An asparagine stands at the start of a helix in this bacterial PIN domain-containing protein, just where a long loop ends. Its side-chain amide can both give and accept hydrogen bonds, and the two-helix minibinder we are about to edit lays its connecting loop beside it.

The target sequence: MHTLDASSILHAWDNYPFTQFPGLWDWLAGQIQAQRLSIPTVALEEVGHKSPDCATWLKSQNIRRLPMGNAVLQAAKQIKDEVGIQNDKYHPKGVDENDILIIASAQYHGTTLVTDEKRQFGKQNEPTKRKIPAVCDLPGVQVAHLNFLDYLRQSQQVF

The starting binder: NKKEEAFARFLRGIQYFKSDLSHIKGPDPHSDKAFKIALKAFISDYKDFVRELKEIEEEEAKQ

Co-folded model of the target and the binder:
């Protein structure tokens, strides 16, 4: 079970044009139809703002949407505390509110997050500069994650 | 037939909104935010439906 963020599906949409990679999109549609691939509600909306055609395609496939209920928002609050975000003061180079909600959705639902946000391998002097992969790796968060290309590699599919 | 498919997608948007609301529990600080997020997502589905209808009507007018 995998959950998309906006960065991963937008990366795929921009780099693997639908008309030149029909096998990839047919396979991905199969994963969506089998409910093996889901998207948090806030991520789908973010896709819609950045690429309306991408969001339309996802909705046409009836992608499973993860709700943003009280439980997910409670998990998000705990993740904000772990990152050190106080009074909604997000660092411009770190995770924003939607990113926290997306991580919380993946955590609450026990799914692996597919994200193309930059990985960070060094110590962060400013804890709020962490992006999605680094936040996922925090001891109090521990959300499994990979990027879209590694998601494809894991499938061992030929497109 | 294309209008019926667009309406069916909108009806699925209603079902997602209903599902979102089922995850909102009573009065607490998170319930208002959860409702606003669910409502914004539903409005997005409605806007998609309106856009799809307009595109279908424009296509039919060319024929």
């Amino acid at each position: 079970m995998h959950t998309l963020d906006a960065s991963s599906i937008l990366h795929a949409w921009d780099n693997y044009p639908f008309t030149q990679f029909p096998g990839l999109w047919d396979w991905l549609a199969g994963q969506i139809q089998a409910q093996r691939l889901s998207i948090p509600t806030v991520a789908l909306e973010e896709v819609g703002h950045k690429s309306p055609d991408c969001a339309t395609w996802l909705k046409s496939q009836n992608i499973r949407r993860l709700p943003m209920g009280n439980a997910v928002l409670q998990a998000a609050k705990q993740i904000k505390d772990e990152v050190g975000i106080q009074n909604d003061k997000y660092h411009p180079k770190g995770v924003d509110e939607n990113d926290i909600l997306i991580i919380a959705s993946a955590q609450y639902h026990g799914t692996t997050l597919v994200t193309d946000e930059k990985r960070q391998f060094g110590k962060q002097n400013e804890p709020t500069k962490r992006k999605i992969p680094a936040v996922c790796d925090l001891p109090g968060v521990q959300v499994a994650h990979l990027n879209f290309l590694d998601y494809l590699r894991q499938s061992q599919q030929v497109f | 037939n294309k209008k019926e498919e667009a309406f069916a997608r909108f009806l699925r948007g209603i079902q997602y909104f209903k599902s979102d609301l089922s995850h909102i529990k009573g009065p607490d600080p998170h319930s208002d935010k959860a409702f606003k997020i669910a409502l914004k997502a539903f409005i997005s589905d409605y806007k998609d439906f309106v856009r799809e209808l307009k595109e279908i009507e424009e296509e039919e007018a060319k024929q």

That asparagine is the target's N70, and it begins with hydrogen bonds to the binder's D28 and S31 and to the backbone of binder residues H23 and K25. The binder's first helix follows the target loop from N62 to P67. Its second helix crosses the target's hydrophobic V42, M68 and L73 and forms salt bridges with target residues E45, K59, R65 and E97.

None of these binders was made or assayed, so every structure and binding effect here is a prediction. Each step edits the best design so far, called the reference, and is compared with it.

Step 1 is S19R, in the first helix, and it is predicted to improve binding. The serine had no lasting contact with the target. Arginine is long enough to lie against the target's P67 and hydrogen-bond to the backbone of R65 in the same loop, which plausibly explains the gain. The binder's H30 also picks up a hydrogen bond to target Q74. This design becomes the reference.

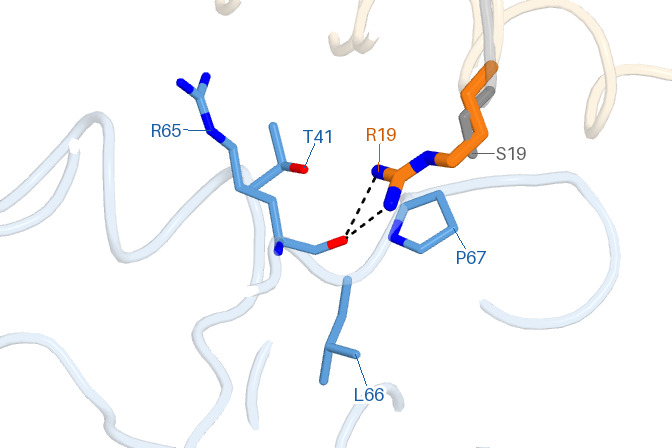
S19R beside target T41, R65, L66 and P67, with the old side chain in gray, the new one in orange and target residues in blue. Here and below, any dashes link polar atoms that lie close in one sampled model; the discussion ignores those that don't recur across predictions.

Step 2, E55K in the second helix, leaves predicted affinity about where it was. Unlike the glutamate, which made no steady contact, the lysine forms a salt bridge with target D53, and the binder's R51 gains contact with target P52. Exposed charge pairs often earn little because water already solvates both partners, and that may be the case here. E55 stays.

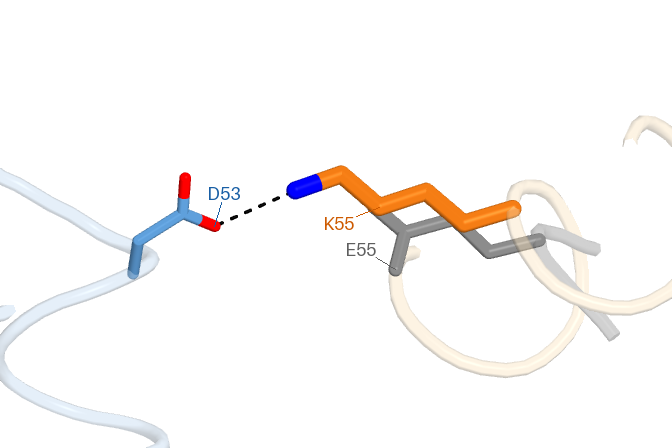
E55K shown with target D53.

Step 3 combines D28L/H30M/R51M, in the loop and second helix, and is predicted to bind worse. The binder's L28 gives up the aspartate's hydrogen bond to target N70, and its S31 loses its own bond there. Binder M30 still touches target L73 and now meets N70, but lacks the histidine's bond to Q74. Binder M51 drops the bond to target T56. The loss of polar partners is a likely cause, though no single edit can be blamed. The reference is unchanged.

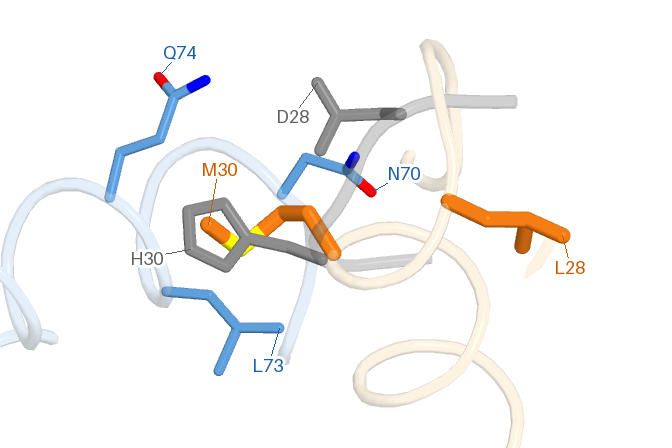
H30M and D28L with target N70, L73 and Q74.

With A34F, in the second helix, predicted affinity decreases sharply in step 4. Alanine rested against target G69, and phenylalanine extends that contact to M68 and L73. Meanwhile, the binder's H23, K25 and D28 all lose their hydrogen bonds to target N70. The rigid ring may wedge the binder's loop away from the surface, at a cost the added packing cannot repay. The edit is dropped.

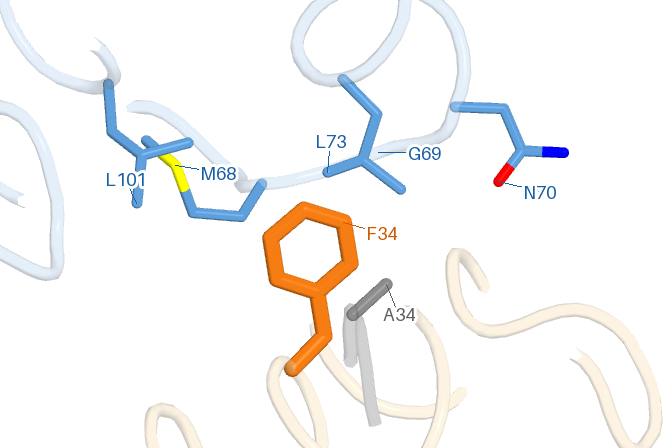
A34F among target M68, G69, N70, L73 and L101.

Step 5 puts D28Q in the loop, and the calculation has no real preference. Glutamine only grazes target N70, where aspartate made a hydrogen bond, but the backbone of binder P29 now bonds to that asparagine. One interaction may be standing in for the other. The reference keeps D28.

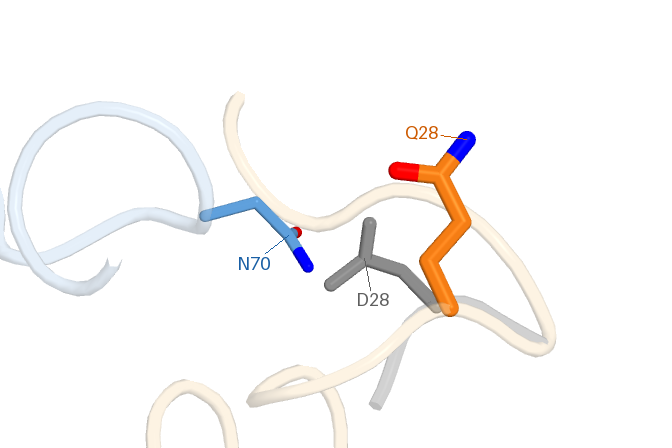
D28Q next to target N70.

In step 6, K33Q in the second helix is predicted to bind about equally well. The lysine lay against target L73 and paired with E97, while sitting near the like charge of target K80. Glutamine keeps the L73 contact and makes a neutral hydrogen bond to E97, so weaker attraction may be balanced by less repulsion. The bond from binder H30 to target Q74 also disappears. K33 is retained.

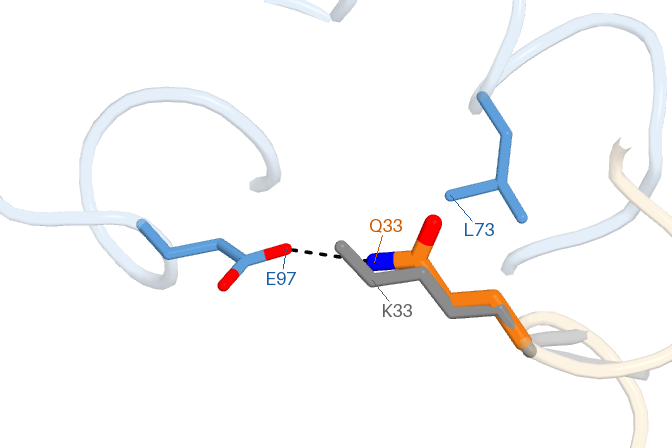
K33Q with target L73 and E97.

Step 7, the loop edit K25H, makes no appreciable difference to predicted binding. Both residues touch target N70 and hydrogen-bond to it through the binder's backbone. Since that bond uses atoms common to both, the side chain may matter little. The edit is not carried forward.

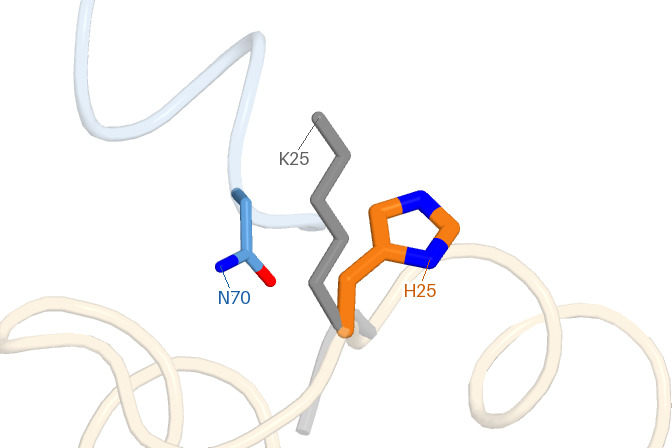
K25H alongside target N70.

S31P, near the start of the second helix, is disfavored by the calculation in step 8. Serine hydrogen-bonded to target N70, whereas proline, with neither a hydroxyl nor a backbone NH, finds no stable contact. Its binder neighbors suffer too: D28 loses its bond to target N70, and H30 loses its packing against target L73 and its bond to Q74. This suggests that proline disturbs the local geometry as well as removing a donor. S31 stays.

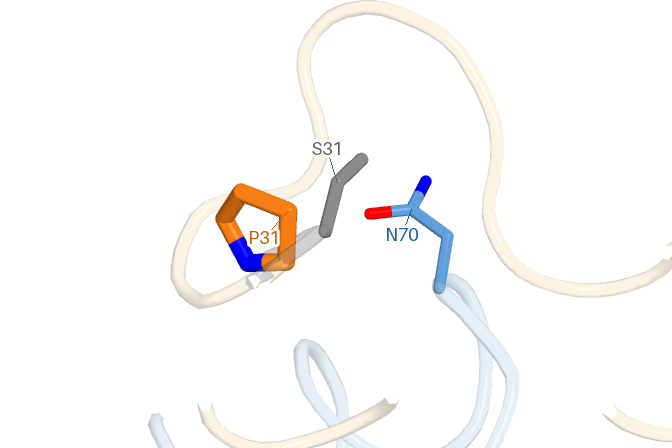
S31P and target N70.

Step 9 moves to the first helix with R9I, and predicted affinity increases. Arginine only brushed the target's K59 and S60, while isoleucine settles against S60. The binder's R51 also comes to rest on target P52. A compact, branched side chain may fit this spot better than a long, flexible one that carries a positive charge near a target lysine. R9I joins S19R in the reference.

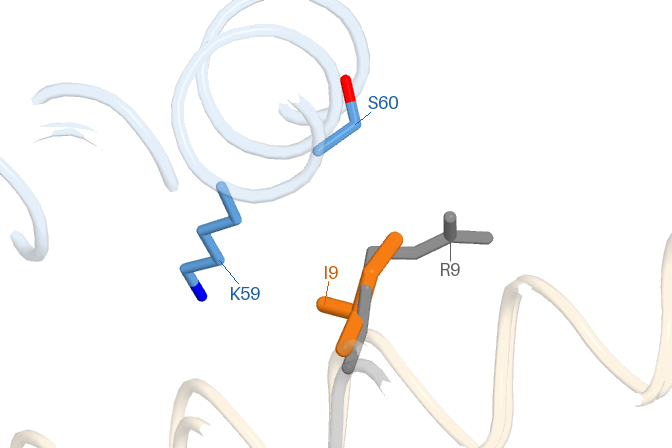
R9I with target K59 and S60.

Step 10 tries D28F in the loop, which is predicted to impair binding. In the current reference the aspartate simply lies against target N70, and so does the phenylalanine. The losses appear at binder H30, which parts from target Q74 and K77. A bulky nonpolar ring may sit poorly in this polar corner, although its own contacts do not explain the result. The edit is set aside.

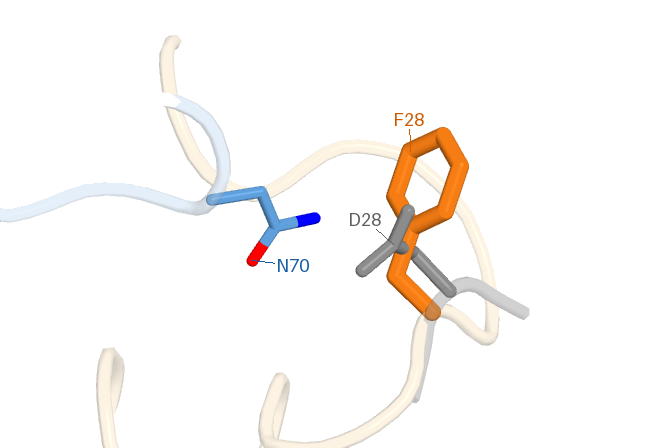
D28F beside target N70.

At the same position, step 11 makes D28E, and predicted affinity is essentially unchanged. Glutamate keeps the contact with target N70 and adds a hydrogen bond, but binder H23 loses its backbone bond to that residue. Binder R12 trades a bond to target N62 for one to the S60 backbone, and binder H30 leaves target K77. These changes appear to cancel, and D28 remains. Taken together, the variants here suggest that polarity matters more than charge or exact length.

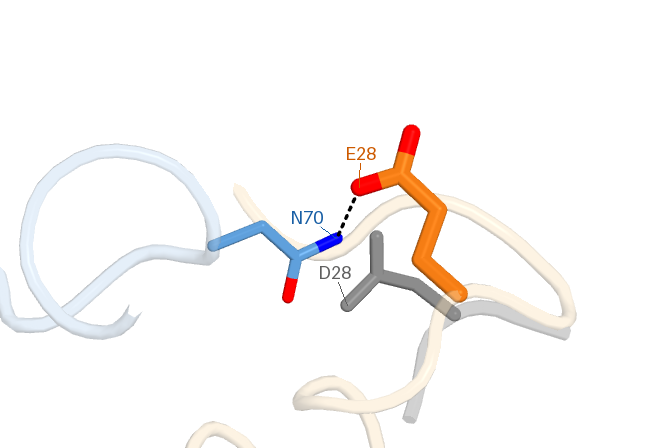
D28E shown with target N70.

Step 12 places G13K/Y16F/R19P in the first helix and is predicted to bind far worse. Before the edits, binder G13 skimmed target R65, binder Y16 lay on that arginine and bonded to the backbone of target I63, and binder R19 held the target's R65 backbone and P67. The variant cannot be placed reliably, so its contacts are unknown. Lysine may crowd the space left by glycine, phenylalanine lacks the tyrosine hydroxyl, and proline can bend a helix. Their effects cannot be separated, and none is kept.

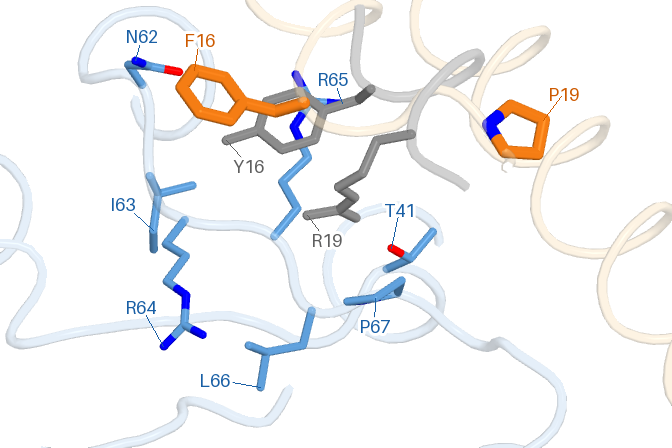
Y16F and R19P laid onto the reference pose, with target T41 and the loop from N62 to P67.

D20L, also in the first helix, is strongly disfavored by the calculation in step 13. The aspartate made only glancing contact with target T41 and P67, yet with leucine the binder has no dependable position on the target. The contacts do not account for so large an effect. D20 is retained.

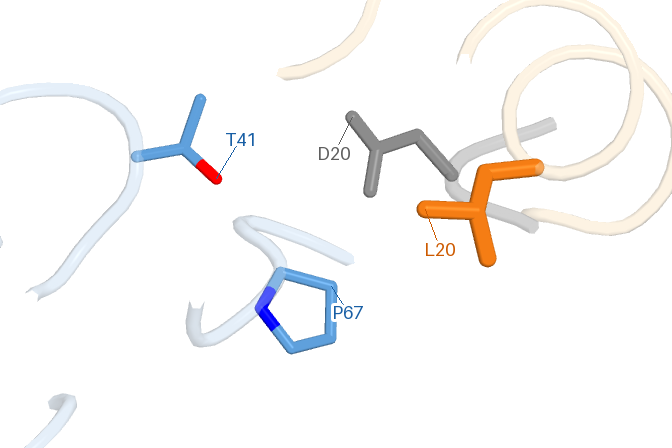
D20L overlaid on the reference pose, near target T41 and P67.

Step 14 spans both helices with A6L/A34M/E57K and is predicted to bind better. Binder positions 6 and 57 make no steady target contact before or after. At position 34, methionine reaches target M68 and N70 as well as the G69 that alanine touched. Elsewhere, binder H23 loses its backbone bond to target N70, binder H30 leaves target Q74, and binder E52 approaches the like charge of target D53. A flexible methionine may fill space that the rigid phenylalanine could not use without strain, but it was not tried alone, so the credit belongs to the set. All three edits enter the reference.

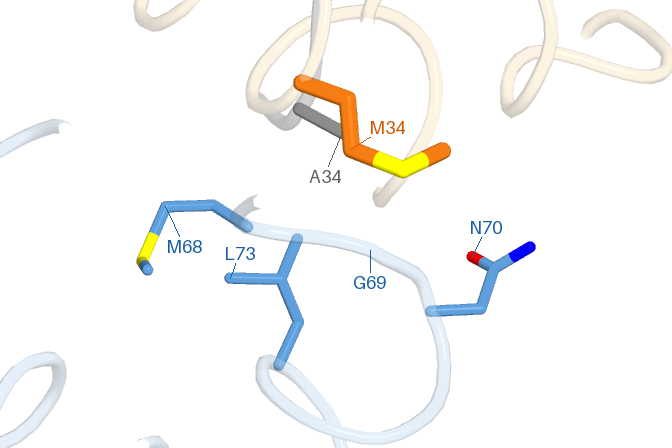
A34M with target M68, G69, N70 and L73.

In step 15, H30A at the start of the second helix is predicted to impair binding severely. Histidine lay against target N70 and L73, and with alanine no trustworthy arrangement of the complex emerges. A methyl group is probably too small to cover that surface. Because the reference already lacks the bond to target Q74, lost packing is the likelier explanation. H30 stays.

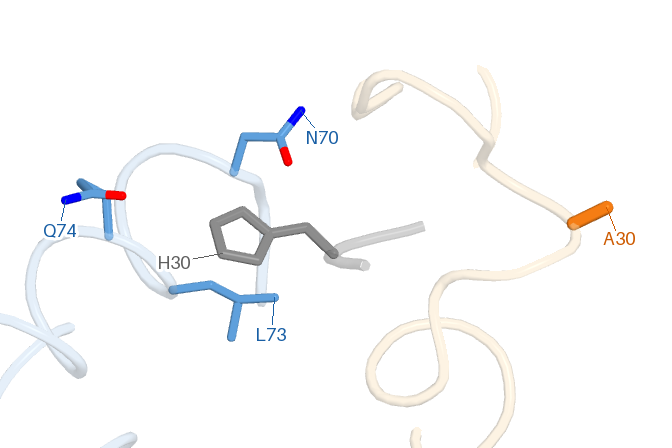
H30A placed on the reference pose, with target N70, L73 and Q74.

Step 16 is I37L, in the second helix, and predicted affinity decreases. Isoleucine touched both V42 and M68 of the target, while leucine reaches only M68. Binder M34 gains contact with target L73 as binder K33 loses it. The two isomers are similarly hydrophobic, so the position of the branch seems to decide the fit. The edit is not adopted.

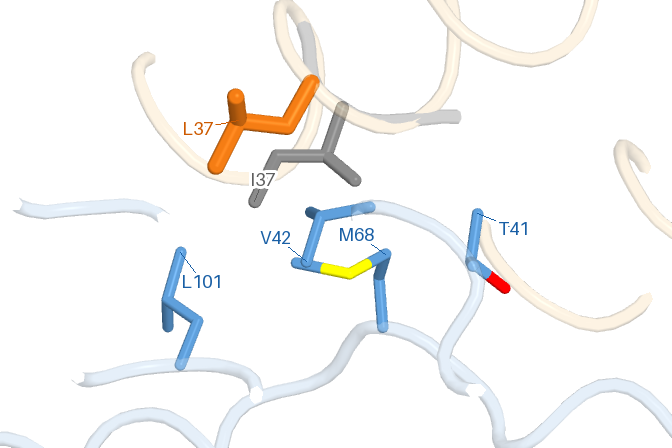
I37L among target T41, V42, M68 and L101.

The best design overall is the one from step 14. It carries A6L/R9I/S19R/A34M/E57K and is predicted to bind far better than the starting binder, with a confidently modelled interface.

Its sequence: NKKEELFAIFLRGIQYFKRDLSHIKGPDPHSDKMFKIALKAFISDYKDFVRELKEIKEEEAKQ

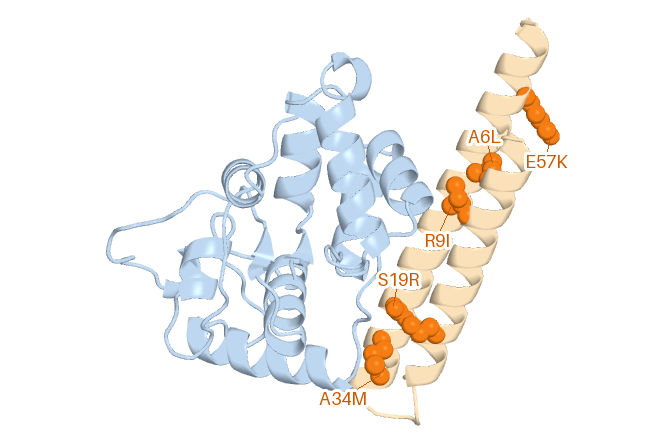
The whole final complex, with the target in pale blue, the binder in pale orange and the side chains that differ from the start as orange spheres.

For this target, the predictions favor a first helix that follows the exposed loop closely. That means a compact hydrophobic residue at binder position 9, against target K59 and S60, and a long hydrogen-bond donor at 19, reaching the target's R65 backbone and P67. They also favor keeping the binder's D20, for reasons the contacts leave unclear. Its G13 and Y16 are prudent to keep, though they were changed only in a group.

On the second helix, the predictions reward shape: histidine at 30 against target N70 and L73, isoleucine at 37 between target V42 and M68, and probably flexible methionine at 34. The binder's D45 and D48 pair with target K59 in the model, but were never varied. Near target N70, the calculation favors serine over proline at binder position 31 and a polar residue at 28, while tolerating histidine at 25 and glutamine at 33. It argues against phenylalanine at 28 or 34, alanine at 30, and leucine at 20 or 37, and it sees no clear benefit in an extra salt bridge from position 55.